# Side-chain replacements in an antibody against an MmcQ/YjbR protein

The target is an MmcQ/YjbR family DNA-binding protein from Bacteroidales: MDLMDCRDYILSLPEVEESQSFDDEVVVYKIGGKWFAVVIFSRGGYLAVKCNPDRAIILRDRYSAITPAWHFNKRHWNDLLVAQLPDEVVKREIRHSYFCVVKKGVVPKSRRCELLVLASEAGIVDDAELFY

The starting binder is an antibody Fv, with VH and VL each numbered sequentially: VH: EVQLVESGGGLVKPGGSLRLSCAASGFDALLSRMHWVRQAPGKGLEWVSSIKVLLNIPYYADSVKGRFTISRDNSGNSLFLQMNSLRVEDTAVYYCARSVAMRVGGRKSLVIDNWGQGTLVTVSS VL: QSVLTQTPSASGTPGQRVTISCSGSRSNFGRLDIYWFQQFPGAAPQLLIYRNDERLSGVPARFSGSKSDTSASLAISGLRSEDEAHYYCAAFDKSRNAEVFGGGTKVTVL

The site combines target strand residues Q20, V26, V28, K30, W35 and I40 with loop residues S21 to E25, H71 and F72. It offers exposed hydrophobic side chains, a positive charge at K30 and an acidic stretch from D23 to E25. The antibody meets it with its three VH loops. All structures and outcomes here are computed predictions, not measurements.

## VH D28->E

VH D28->E, in CDR-H1, is predicted to strengthen binding. Aspartate forms a salt bridge with target K30. Glutamate keeps that bridge and adds a hydrogen bond to target W35, probably because its extra methylene gives the carboxylate more reach. This variant becomes the parent sequence.

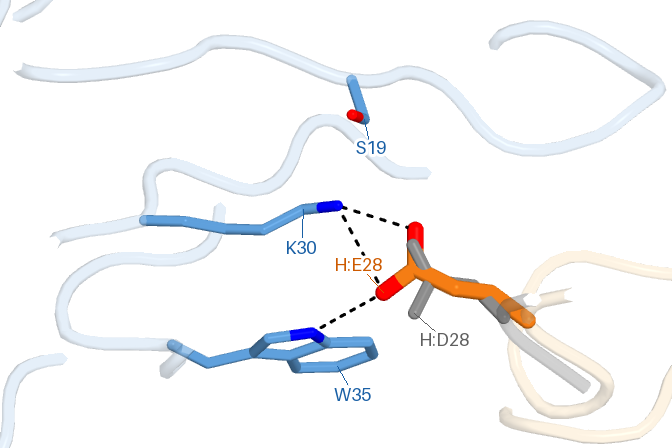
VH D28->E beside target S19, K30 and W35, with the old side chain gray, the new one orange and target residues blue. In every panel, a dashed line is a polar contact in that particular model; a bond that most other predictions lack is treated as absent in the text.

## VH A101->G

VH A101->G, in CDR-H3, is favored by the calculation. Both residues only graze target F22, but VH K108 gains a hydrogen bond to the backbone of target S21. Removing the methyl group may let the loop settle more comfortably. Glycine is carried forward.

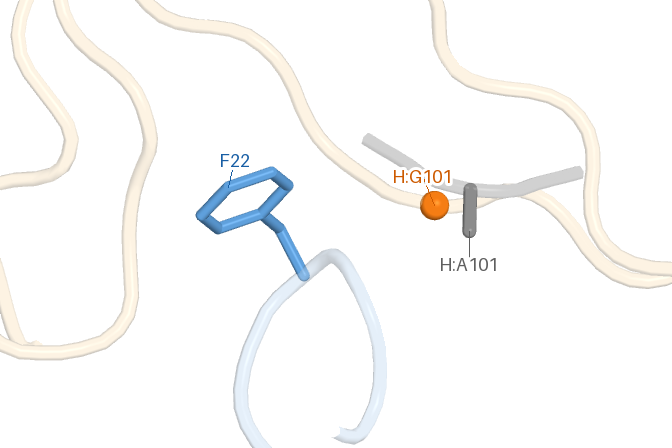
VH A101->G with target F22.

## VH L30->G

With VH L30->G, predicted binding is reduced. This CDR-H1 leucine rests against target W35, which glycine hardly reaches, and neighboring VH L31 also loses contact with target V26. The leucine seems both to cover the indole ring and to steady the loop, and it stays.

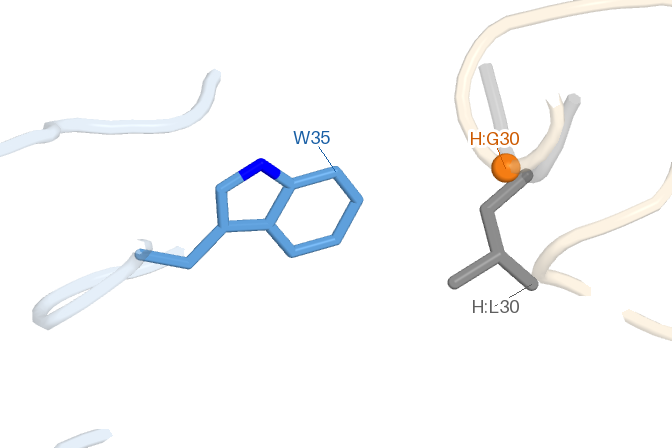
VH L30->G with target W35.

## VH L31->D + R33->K + L110->E

VH L31->D + R33->K + L110->E comes out far behind in the prediction. In the parent sequence, VH L31 nestles among target S21, V26, V28 and W35, while VH R33 and L110 lean on target F22. The variant cannot be placed reliably. Burying carboxylates against these nonpolar surfaces is probably costly, but no single replacement can be blamed, and none is kept.

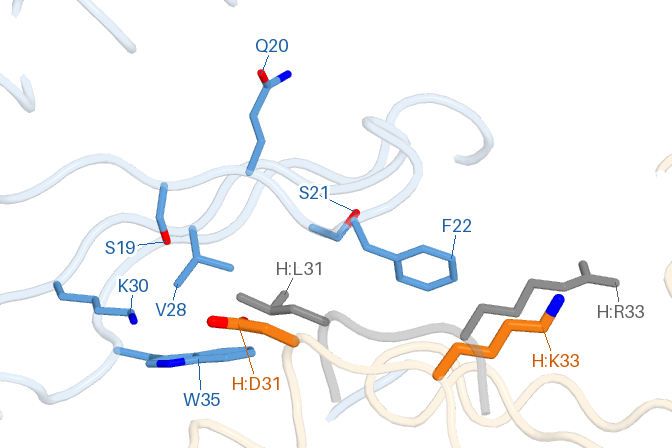
VH L31->D + R33->K near target S21, F22, V28 and W35.

## VH L31->F

VH L31->F is predicted to destabilize the complex severely. Phenylalanine preserves hydrophobicity, yet no dependable binding geometry emerges. Its rigid ring may fit poorly where leucine meets target V26, V28 and W35. The parent sequence stands.

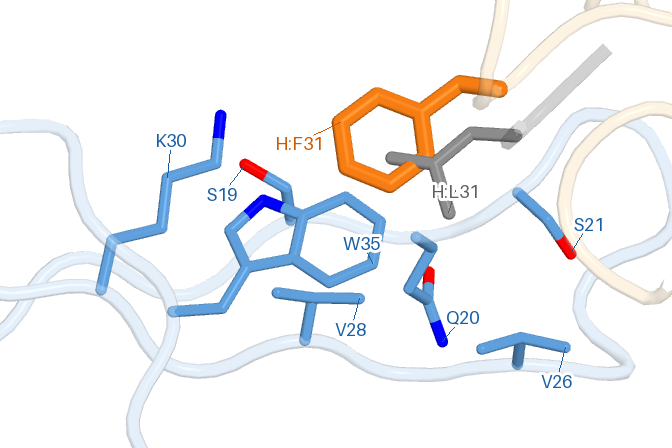
VH L31->F among target S21, V26, V28 and W35.

## VH M102->Y

VH M102->Y is disfavored by the calculation. Neither residue makes lasting contact with the target, but VH K108, in the same CDR-H3 loop, loses its hydrogen bonds to the backbone of target S21 and F22. That suggests an indirect effect through loop shape. Methionine stays.

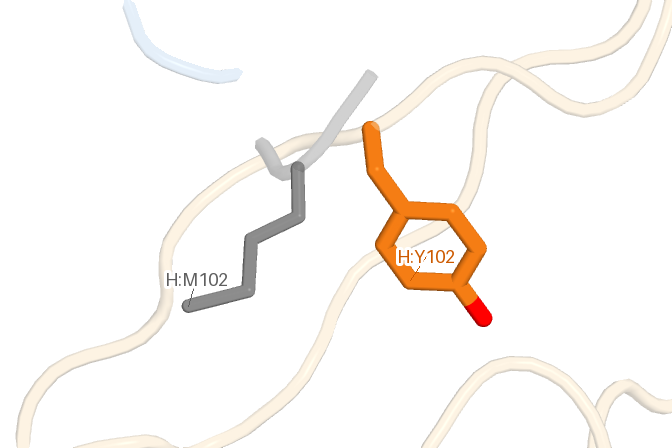
VH M102->Y, with no target residue close enough to draw.

## VH R33->Q + L55->I + L110->I

For VH R33->Q + L55->I + L110->I, predicted binding is improved. VH Q33 lies against target F22 as arginine did, and VH I55 keeps leucine's contacts with target I40 and H71. VH I110 retains target F22 and also reaches D23. The different branching may fit this target loop better, though the credit cannot be assigned to any one replacement. All three enter the parent sequence.

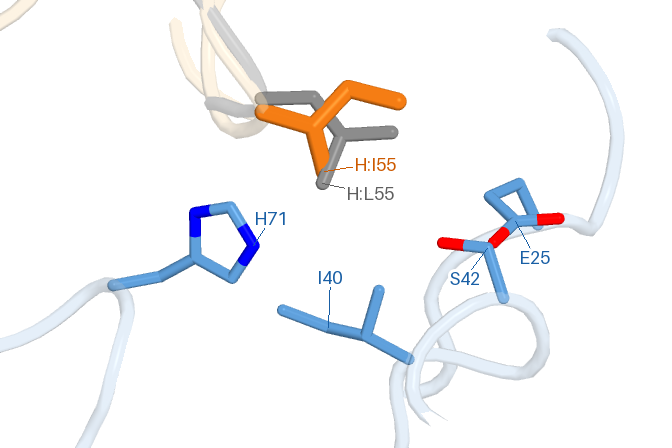
VH L55->I with target E25, I40, S42 and H71.

## VH L31->Y

VH L31->Y is predicted to weaken binding greatly. Tyrosine keeps the backbone hydrogen bond to target F22 and the contact with V28, but trades target S21, V26 and W35 for S19. VH E28 loses its links to target K30 and W35, VH L54 exchanges target F72 for V28, and VH I55 picks up target V26. The bulky ring appears to shift the surrounding interface, and leucine is retained.

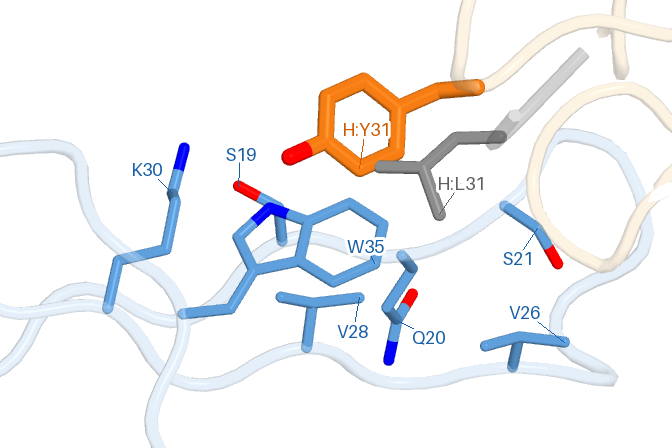
VH L31->Y among target S19, S21, V26, V28, K30 and W35.

## VH L31->A

VH L31->A is strongly disfavored by the calculation. Alanine still touches target S21 and makes the backbone hydrogen bond to F22, but falls short of target V26, V28 and W35. It probably leaves a hydrophobic hollow unfilled, a loss the backbone bond cannot cover. The variant is dropped.

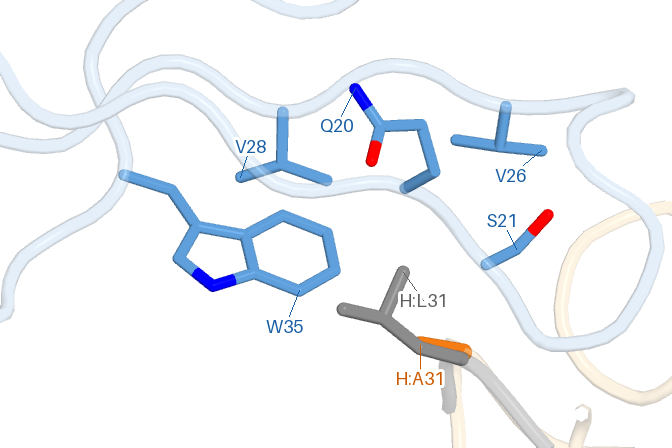
VH L31->A with target Q20, S21, V26, V28 and W35.

## VH I110->K

VH I110->K comes out behind in the prediction. Lysine still lies against target F22 but loses isoleucine's contact with target D23, and forms no salt bridge despite the acidic stretch nearby. A compact nonpolar side chain seems the better fit, and isoleucine remains.

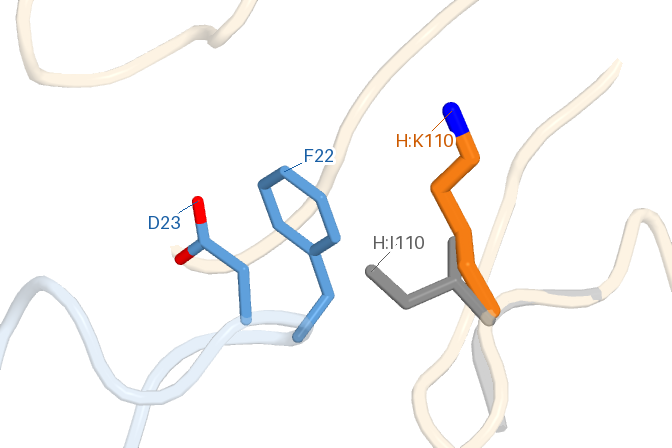
VH I110->K with target F22 and D23.

## VH L31->F with Q33, I55 and I110 in place

VH L31->F, made this time in the updated parent sequence, sharply reduces predicted binding. The ring contacts target S21, V28 and W35, and the backbone bond to F22 survives, but leucine's contact with target V26 is gone. Shape appears to matter here as well as hydrophobicity. Leucine stays.

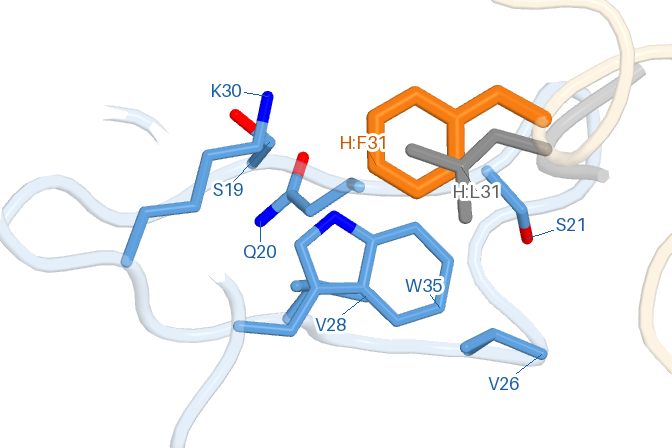
VH L31->F beside target S21, V26, V28 and W35.

## VH E28->Y + L30->R + R103->Y

VH E28->Y + L30->R + R103->Y is predicted to destabilize the complex greatly. In the parent sequence, VH E28 bonds to target K30 and W35, VH L30 covers W35, and VH R103 forms a salt bridge with target D24. The variant's placement is too uncertain to read contacts from. Removing charge pairs and bringing arginine near target K30 could both hurt, but the effects cannot be separated. None of these replacements is kept.

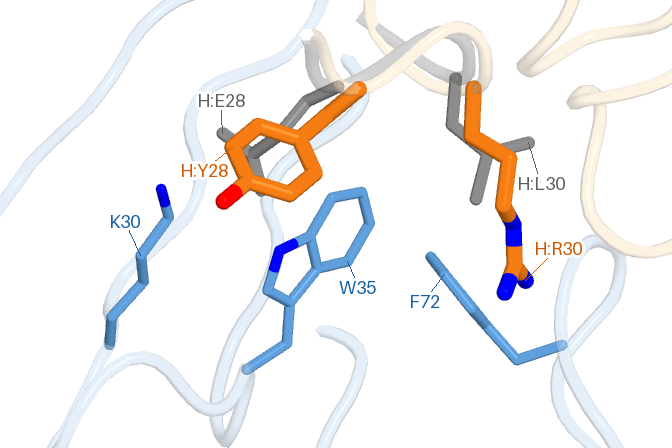
VH E28->Y + L30->R, laid onto the earlier design's pose, with target K30, W35 and F72.

## VH I55->E

With VH I55->E, predicted binding is essentially unchanged. This CDR-H2 position gives up its contacts with target I40 and H71 and puts a negative charge near target D23, while VH K108 gains contact with target F22. The local changes look unfavorable, so the contacts do not fully explain the tolerance. The parent sequence keeps isoleucine.

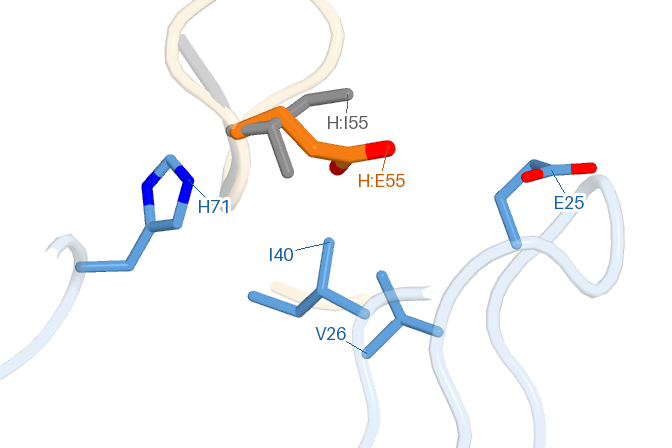
VH I55->E with target E25, V26, I40 and H71.

## VH E28->D + Q33->R + G101->S

VH E28->D + Q33->R + G101->S comes out far behind in the prediction. VH D28 holds the salt bridge to target K30 but loses the hydrogen bond to W35. VH R33 touches target F22 as glutamine did, and VH S101 meets that ring more fully than glycine. VH K108 loses its backbone partners at target S21 and F22 and its close fit against D24. This is consistent with the earlier gains from VH E28 and G101, without isolating a cause. The variant is set aside.

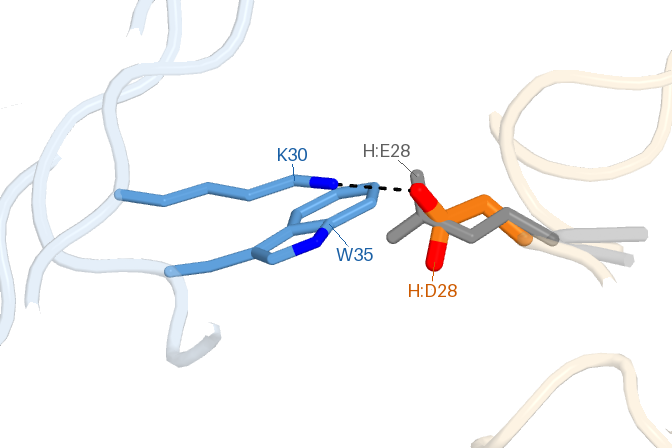
VH E28->D with target K30 and W35.

## VH S99->R

VH S99->R is heavily disfavored by the calculation. Serine and arginine both merely brush target F22, so the contacts do not explain the result. A large charged residue may be hard to accommodate at the base of CDR-H3. Serine is retained.

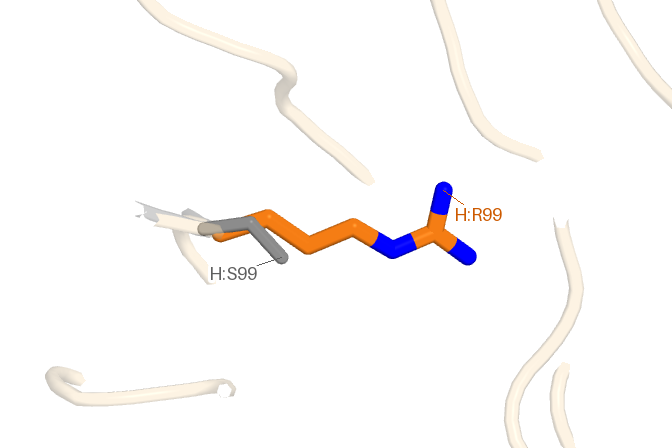
VH S99->R, with no target residue near enough to show.

## VH L54->Q

VH L54->Q is predicted to weaken binding sharply. This CDR-H2 leucine sits against target V26, W35 and F72. Glutamine keeps V26 but leaves the other two for target S21 and F22. The hydrogen bonds from VH E28 to target W35 and from VH K108 to target S21 also disappear. A polar amide is probably a poor match for this aromatic patch, and leucine stays.

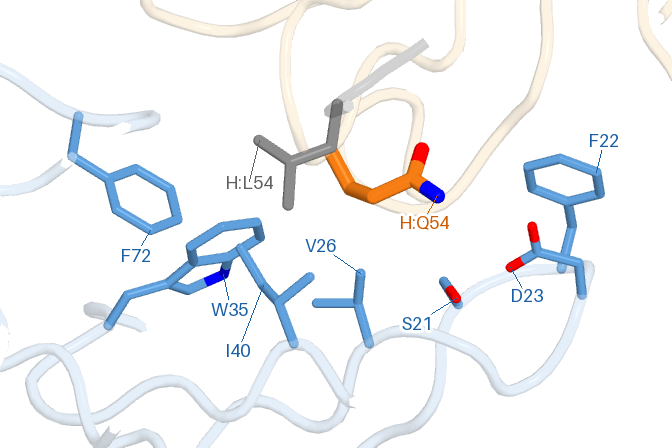
VH L54->Q among target S21, F22, V26, W35 and F72.

## VH L30->V

For VH L30->V, predicted binding is reduced. Valine touches target W35 just as leucine does, so the contacts alone give no reason. Its shorter, beta-branched side chain may cover the ring less well. The parent sequence is unchanged.

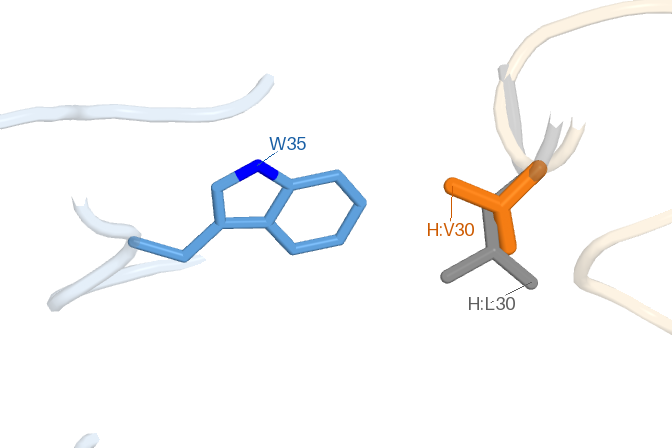
VH L30->V with target W35.

## VH D28->E + R33->Q + L55->I + A101->G + L110->I

The best design carries these five VH replacements, leaves VL untouched, and comes out far ahead of the start in the prediction, with a confidently modelled interface.

Its sequence is: VH: EVQLVESGGGLVKPGGSLRLSCAASGFEALLSQMHWVRQAPGKGLEWVSSIKVLINIPYYADSVKGRFTISRDNSGNSLFLQMNSLRVEDTAVYYCARSVGMRVGGRKSIVIDNWGQGTLVTVSS VL: QSVLTQTPSASGTPGQRVTISCSGSRSNFGRLDIYWFQQFPGAAPQLLIYRNDERLSGVPARFSGSKSDTSASLAISGLRSEDEAHYYCAAFDKSRNAEVFGGGTKVTVL

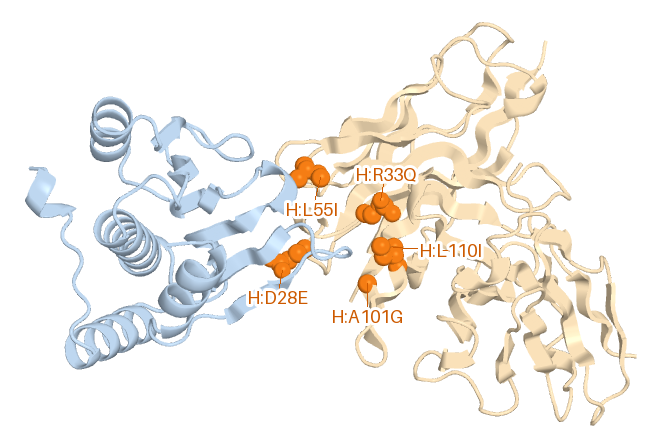
The final complex, with the target pale blue, the binder pale orange and side chains that differ from the start as orange spheres.

## What this target wants from a binder

The predictions favor leucines over the hydrophobic patch formed by target V26, V28, W35 and F72. VH L31 appears to need a close fit, since both alanine and aromatic rings fare far worse. VH L54 is strongly preferred to glutamine, and VH L30 to smaller residues. At the patch's edge, glutamate at VH 28 has the reach to engage both target K30 and W35.

Around target F22, the favored design uses VH Q33, K52 and a nonpolar I110. Positive side chains meet the neighboring acids, with VH K52 paired to target D23 and VH R103 and K108 to target D24. Glycine at VH 101 seems to help VH K108 hold the target backbone.

VH 55 is more forgiving and tolerates glutamate. Elsewhere, the predictions argue against polar or charged replacements on the hydrophobic patch, lysine at VH 110, arginine at VH 99 and tyrosine at VH 102, even though those last two positions have little or no direct contact with the target.